The target is Protein SprT: MTLLPLSSFTIYSKLSCNELWKTMLPIHTQVIEKTQKCIALAEVKLGKSFPLPTIKFNQRGKIAGSARLQGWEVRFNPVLLAENPEAFLTEVVPHEVAHLLAFRLFGRVRPHGAEWQTMMTQVFGIPARTTHSFDIQSVRGQTFPYSCACCEHQLTIRRHNKVLRQQAVYHCTKCRQPLTPQQ

The starting minibinder is: QELSYEEIFEKAFYVFLTLYRRGKGSGSFRREAKREFRKIIKKNTNSREAQEDFMKLFQEFYDEYIKD

Predicted starting complex, target first:
């Protein structure tokens, strides 16, 4: 592993802005690339050309993402993304691109109706679950490793914070010992 | 422990995102979030060149991927 590229001003001045922020924001880069891959896969599977969508990281609230059909744009929630990167890459990105595809092919249709479901299953190979089961909540967010005498555990951020604030102690169901944080 | 260039930027960007998420999209919230980003950058490096680079990268990412 080399440390030279990370500390050199000359290296930063030689990189384009698009290339340099790729090292600074790797998960956002992966979402952008996944969006492009979803479009490329759709082009192969459907035999039709599609423009690359505009991508924004400005979705707010509790919604993981949205598709702006008329603008050919997808929006992602940047805080939920930071908390749930794998769910975005595997589920949220294809979900939003499927809305764009269904719109381009069939016009205005029910958001999670048969057209969207077909895009999910036939293009992306992803089960078309009901809409409310796809709302990725912060519960799939960061977990923290804990251990006891017999096994390892993962605590949610809520439980982890209670331990840090000395408001709770959690115990293993098998060995009955207290769970302690791993480093 | 000393943070790398990438760690400083990522830390400041996360603070920006948490403030941006809580705001209602108003210009005052955007300005506040950008100010906090800059504050974290300045807290973690004395290099004016690095600070300028980080602000340039932030502004370009913001304009491309965050701004409506």
């Amino acid at each position: 592993m080399t440390l030279l590229p990370l500390s050199s001003f000359t290296i930063y001045s030689k990189l384009s802005c698009n290339e340099l922020w790729k090292t600074m924001l790797p998960i956002h880069t992966q979402v952008i690339e996944k969006t492009q891959k979803c479009i490329a896969l759709a082009e192969v599977k459907l035999g039709k050309s599609f423009p690359l969508p505009t991508i924004k990281f400005n979705q707010r609230g509790k919604i993981a993402g949205s598709a702006r059909l008329q603008g050919w744009e997808v929006r992602f929630n940047p805080v939920l993304l930071a908390e749930n990167p794998e769910a975005f890459l595997t589920e949220v990105v294809p979900h939003e691109v499927a809305h764009l595809l269904a719109f381009r092919l069939f016009g205005r249709v029910r958001p999670h109706g048969a057209e969207w479901q077909t895009m999910m299953t036939q293009v992306f190979g992803i089960p078309a679950r009901t809409t409310h089961s796809f709302d990725i909540q912060s519960v799939r967010g960061q977990t923290f490793p804990y251990s006891c005498a017999c096994c390892e555990h993962q605590l949610t951020i809520r439980r982890h914070n209670k331990v840090l604030r000395q408001q709770a102690v959690y115990h293993c169901t098998k060995c009955r010992q207290p769970l302690t944080p791993q480093q | 422990q000393e943070l790398s260039y990438e760690e400083i930027f990522e830390k400041a960007f996360y603070v920006f995102l948490t403030l941006y998420r809580r705001g209602k999209g108003s210009g005052s919230f955007r300005r506040e979030a950008k100010r906090e980003f800059r504050k974290i950058i300045k807290k973690n490096t004395n290099s004016r060149e690095a600070q300028e680079d980080f602000m340039k990268l932030f502004q370009e990412f913001y304009d491309e991927y965050i701004k409506d």

All structures and effects on binding described here are computational predictions, not measurements.

## Mutant 1: F9Y

Under F9Y, predicted affinity for the target goes down. F9, on the binder's first helix, rests against target M24 and L25, whereas the tyrosine mutant cannot be placed reliably. The added hydroxyl may be poorly tolerated against these nonpolar side chains, and F9 stays.

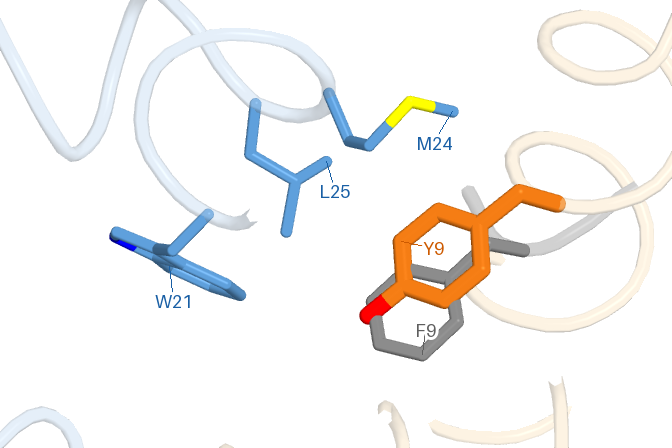
F9Y beside target W21, M24 and L25, with the old side chain gray, the new one orange and target residues blue. Here and below, any dashes link polar atoms that lie close in one sampled model; some don't hold up in repeat predictions, and the text doesn't count them.

## Mutant 2: D53Y/F61W

For D53Y/F61W, the computed verdict is roughly neutral. On the binder's third helix, D53 only grazes target F9, while tyrosine lies against target F9, Y12, S13 and L20 and hydrogen-bonds to the Y12 backbone. Tryptophan at 61 keeps target W21 and L25 but gives up H28 and F57. Gains and losses may cancel, and neither edit is kept.

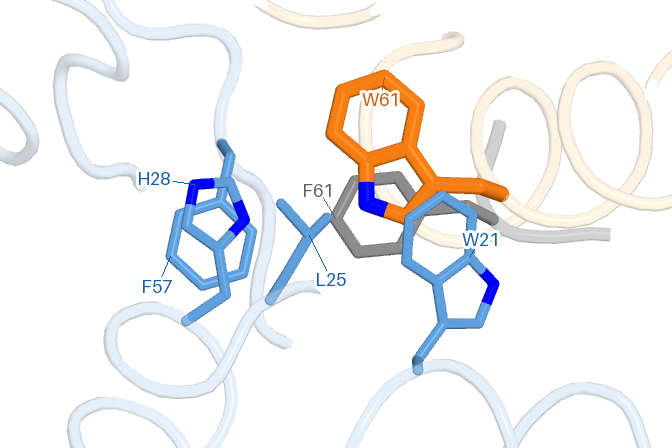
F61W with target W21, L25, H28 and F57.

## Mutant 3: F13Y/L57A

Taken as a pair, F13Y/L57A is predicted to favor binding. Tyrosine preserves the first helix's contacts with target L25 and H28 and adds a hydrogen bond to that histidine. On the third helix, alanine keeps target L20 and exchanges M24 for W21 as the binder shifts. A smaller side chain may let the helix settle closer, though either edit could be responsible. This mutant becomes the parent sequence.

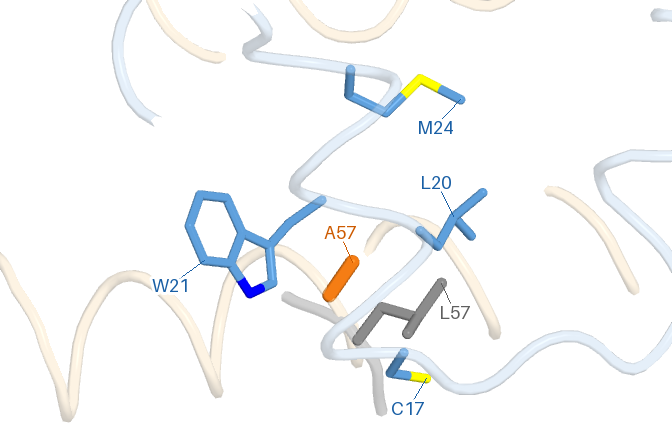
L57A with target C17, L20, W21 and M24.

## Mutant 4: E6Q

Under E6Q, the interface is expected to become stronger. Glutamate, early in the first helix, only brushes target T23 and M24; glutamine meets target P26 in a shifted pose. Removing a charge beside this largely nonpolar patch plausibly helps, even though binder Y13 loses its hydrogen bond to target H28. The parent sequence takes on Q6.

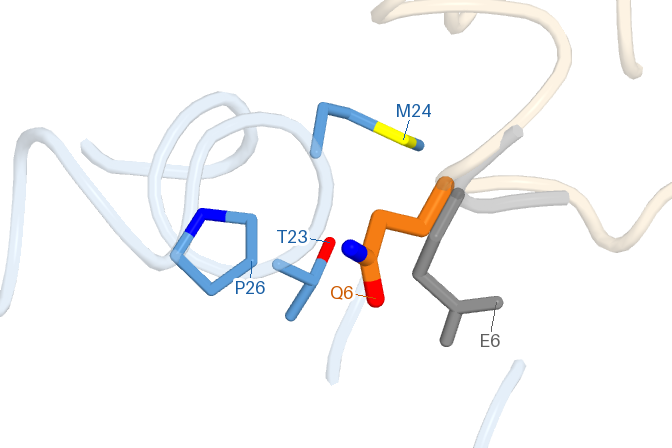
E6Q near target T23, M24 and P26, with the old binder overlaid on the new pose.

## Mutant 5: L17V/A57F/F61V

L17V/A57F/F61V is predicted to leave the binder holding the target far less tightly. In the parent sequence, L17 touches target P78, A57 meets target L20 and W21, and F61 spans target W21, L25, H28 and F57. The mutant has no dependable bound arrangement. The valines may leave gaps while phenylalanine crowds position 57, but these effects cannot be separated. All three edits are dropped.

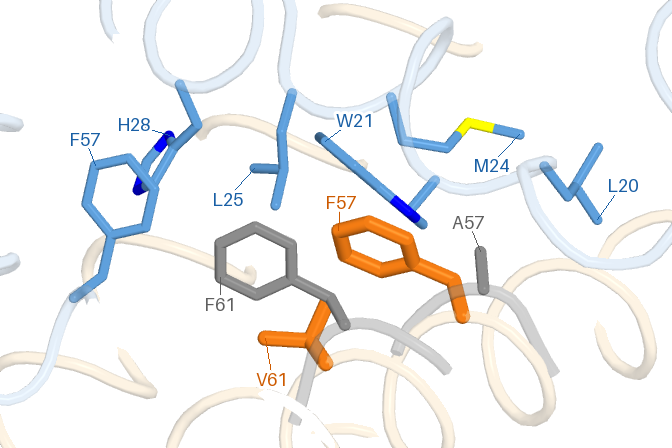
F61V and A57F overlaid on the earlier pose, with target L20, W21, M24, L25, H28 and F57.

## Mutant 6: E60A

The edit E60A is computed to stabilize binding. Glutamate on the third helix hydrogen-bonds to the backbone of target L20, whereas alanine sits against target N18. Binder Y13 regains its bond to target H28 and binder F54 reaches target L20, although binder Y14 loses a bond to target E83. Alanine may help by favoring the helix and avoiding a partly buried charge. It joins the parent sequence.

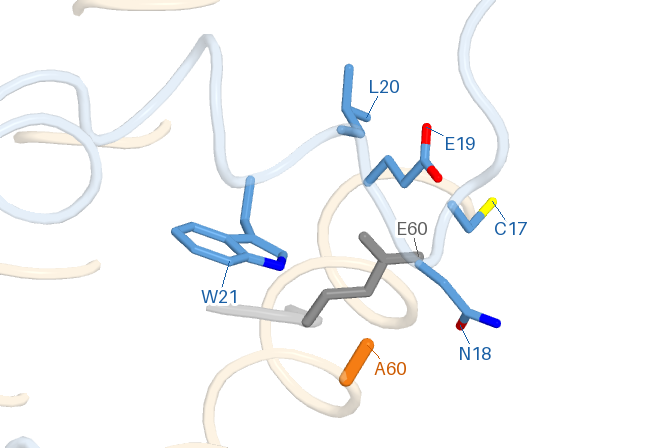
E60A with target C17, N18, E19, L20 and W21.

## Mutant 7: D53W

Taken on its own, D53W strongly disfavors modelled binding. Aspartate touches target C17, while tryptophan spreads over target F9, S13, L15 and L20, and neighboring binder F54 loses target L20. The contacts do not readily explain so large a loss. D53 is retained.

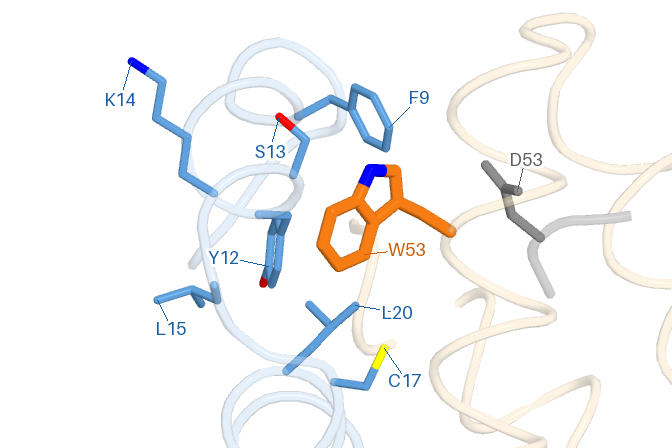
D53W with target F9, S13, L15, C17 and L20.

## Mutant 8: F9I/E64Q/Y65R

Under F9I/E64Q/Y65R, the predicted interface becomes much weaker. In the parent sequence, F9 covers target M24 and L25, and E64 makes a backbone hydrogen bond with target K56. Binder Y65, late in the third helix, nests among target W21, I32, I55 and F57 and pairs backbones with F57. The mutant's placement is uncertain. Losing two aromatic rings, one to a charged side chain, is a plausible cause, but no edit is isolated and none is kept.

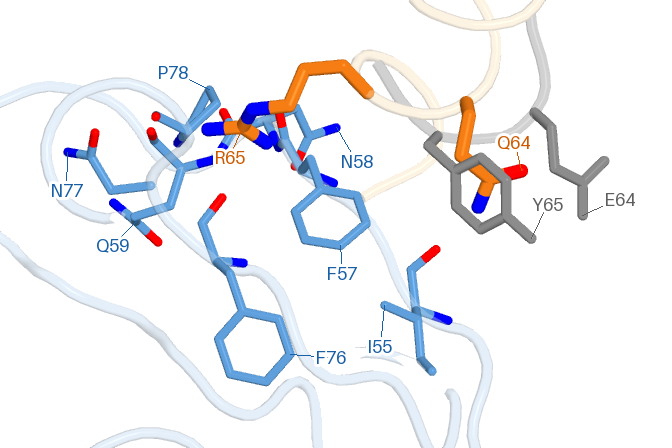
Y65R and E64Q overlaid on the earlier pose, near target I55, F57, N58 and P78.

## Mutant 9: D53G/K56L

With D53G/K56L, the binder is expected to bind much less tightly. Both original third-helix residues lean on target C17. Glycine scarcely reaches target F9 and L20, and leucine only skims C17. Looser packing, perhaps with glycine's tendency to weaken helices, could account for the result. The parent sequence stands.

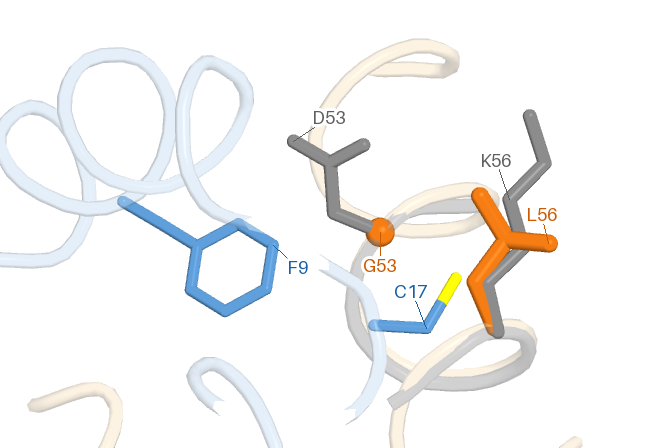
D53G and K56L near target F9 and C17, with the old binder overlaid on the new pose.

## Mutant 10: F9D

For F9D, the prediction is a severe destabilization of binding. The ring that covers target M24 and L25 gives way to a short carboxylate, and no trustworthy pose emerges. Together with F9Y, this suggests that the patch prefers a wholly nonpolar partner. The binder keeps F9.

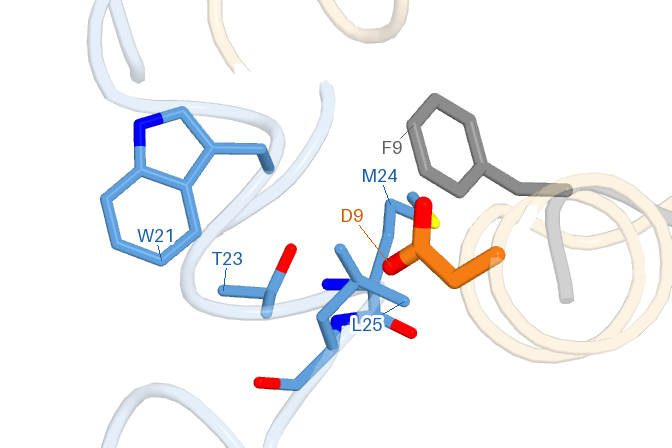
F9D overlaid on the earlier pose, with target W21, T23, M24 and L25.

## Mutant 11: L17F/D53E

Taken together, L17F/D53E sharply disfavors computed binding. Phenylalanine on the first helix meets target P78, just as leucine does. Glutamate at 53 leaves target C17 and hardly reaches L20, which binder F54 also loses. That F54 contact disappears with D53W and D53G/K56L too, hinting at a sensitive region, although the bulkier residue 17 may contribute. Neither edit is carried forward.

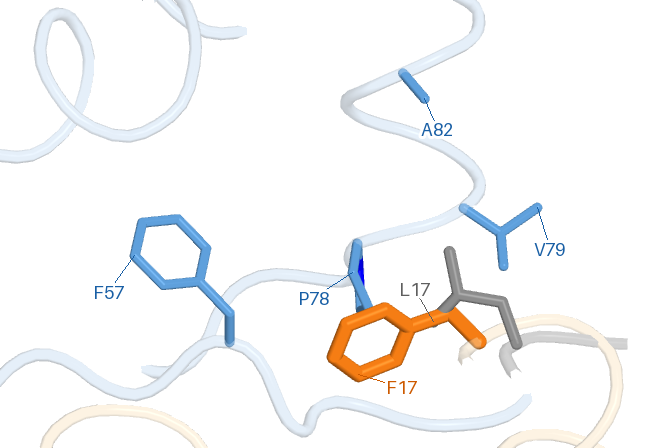
L17F with target F57, P78, V79 and A82.

## Mutant 12: A57E

Under A57E, predicted affinity falls steeply. Alanine fits against target L20 and W21, while glutamate touches target C17 and L20. Binder F54 also loses target M24, and binder F61 loses target F57. A longer, charged side chain probably disturbs how the third helix lies on this hydrophobic surface. A57 remains.

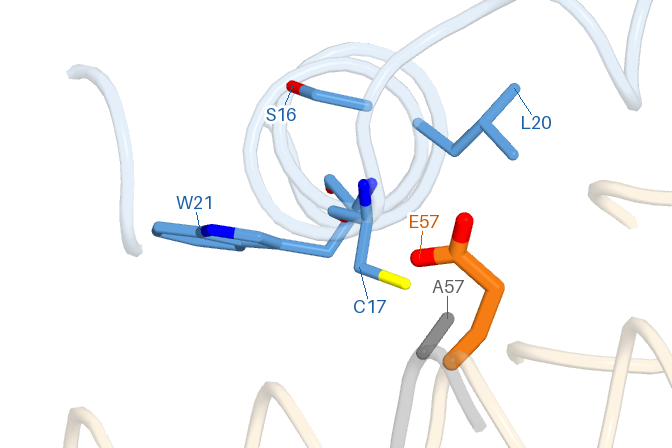
A57E with target S16, C17, L20 and W21.

## Mutant 13: Y13N/K67R

The pair Y13N/K67R is modelled as highly unfavorable for binding. Tyrosine contacts target L25 and hydrogen-bonds to H28, but asparagine makes only a glancing contact with L25. The binder shifts, separating its Q6 from target M24 and its A57 from target W21. Position 67, in the binder's tail, keeps its backbone bond to target K56, so the missing ring is the likelier cause, though unproven. Both edits are discarded.

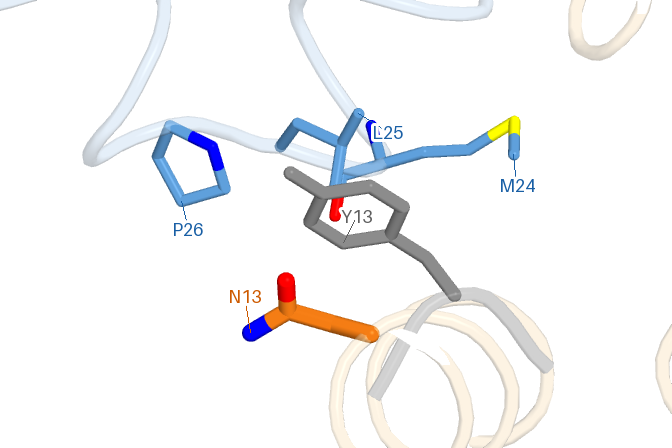
Y13N near target M24, L25 and P26, with the old binder overlaid on the new pose.

## Mutant 14: R21K/K24P/F61M

Under R21K/K24P/F61M, the interface is predicted to strengthen. Lysine on the first helix preserves arginine's contact with target V79 and its salt bridge to E83. In the following loop, proline rests on target R60, which the former lysine only grazes. Methionine at 61 keeps just target W21 among phenylalanine's partners, but as the pose shifts, binder F9 gains target W21 and binder E10 gains target L25 and P26. A stiffer loop and a more adaptable side chain at 61 may both contribute. The three edits enter the parent sequence together.

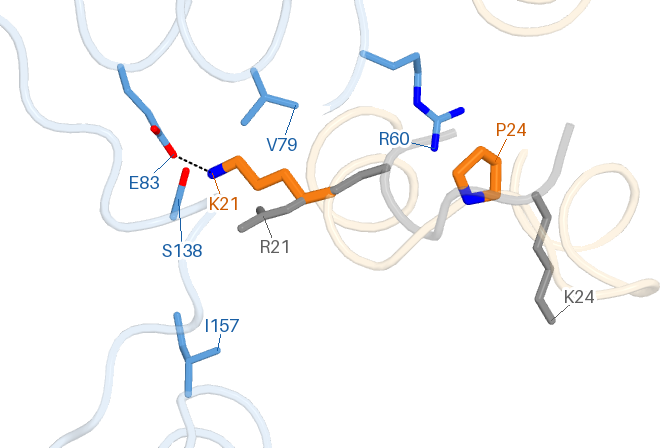
R21K and K24P with target R60, V79 and E83.

## Mutant 15: Y65N

Y65N is expected to leave the binder less tightly bound. Tyrosine now touches target W21, F57 and P78 and hydrogen-bonds to H28. Asparagine retains W21 and F57, pairing backbones with the latter, but loses P78 and H28. The pose moves, and binder E10 leaves target L25 and P26. New hydrogen bonds apparently fail to replace the ring's reach, and Y65 stays.

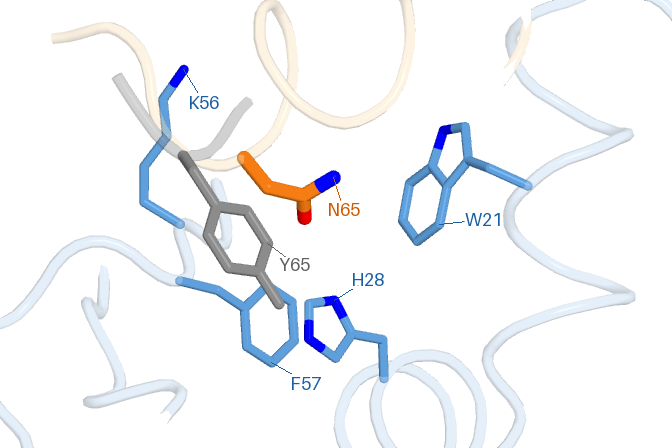
Y65N near target W21, H28, K56 and F57, with the old binder overlaid on the new pose.

## Mutant 16: E10Q

Under E10Q, predicted affinity holds about steady. Glutamate on the first helix lies against target L25 and P26, and glutamine keeps only P26. The charge seems to matter little here, and the parent sequence is unchanged.

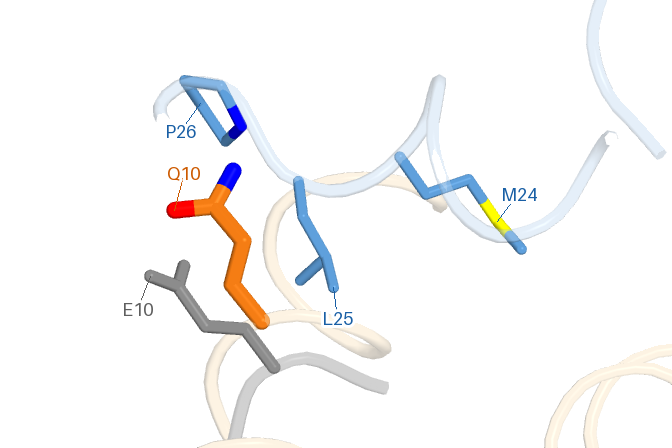
E10Q with target M24, L25 and P26.

## What the predictions favor

The best design is mutant 14: QELSYQEIFEKAYYVFLTLYKRGPGSGSFRREAKREFRKIIKKNTNSREAQEDFMKAFQAMYDEYIKD

It carries E6Q/F13Y/R21K/K24P/L57A/E60A/F61M, has a confidently modelled interface and is predicted to bind far better than the starting minibinder.

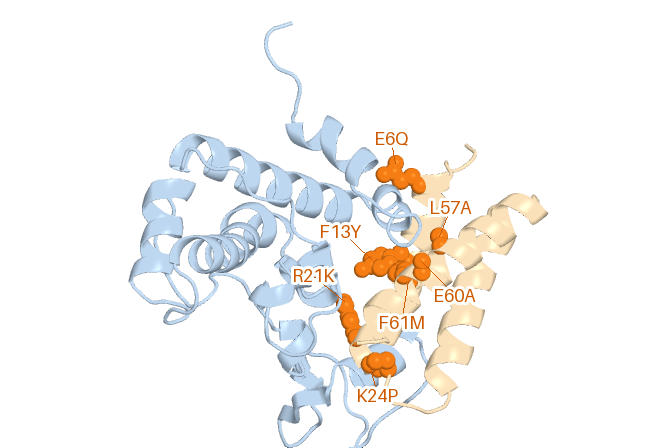
The final complex, with the target pale blue, the binder pale orange and side chains that differ from the start as orange spheres.

The predictions favor a binder that covers target W21, M24, L25 and H28 with nonpolar and aromatic side chains: phenylalanine at 9, and tyrosines at 13 and 65, either of which can hydrogen-bond to H28 depending on the pose. Binder position 61 accommodates phenylalanine or methionine against target W21. Around this center, the favored binder has neutral glutamine at 6 and small alanines at 57 and 60. Its L17 covers target P78 and V79, a positive residue at 21 pairs with target E83, and its P24 meets target R60, although these three positions are edited only in combination.

The predictions argue against an acidic residue at binder position 9 or 57, a hydroxyl on the ring at 9, and short polar replacements for the two tyrosines. Binder D53 is best left alone: no mutant that replaces it improves predicted binding, even when the new side chain touches more of the target.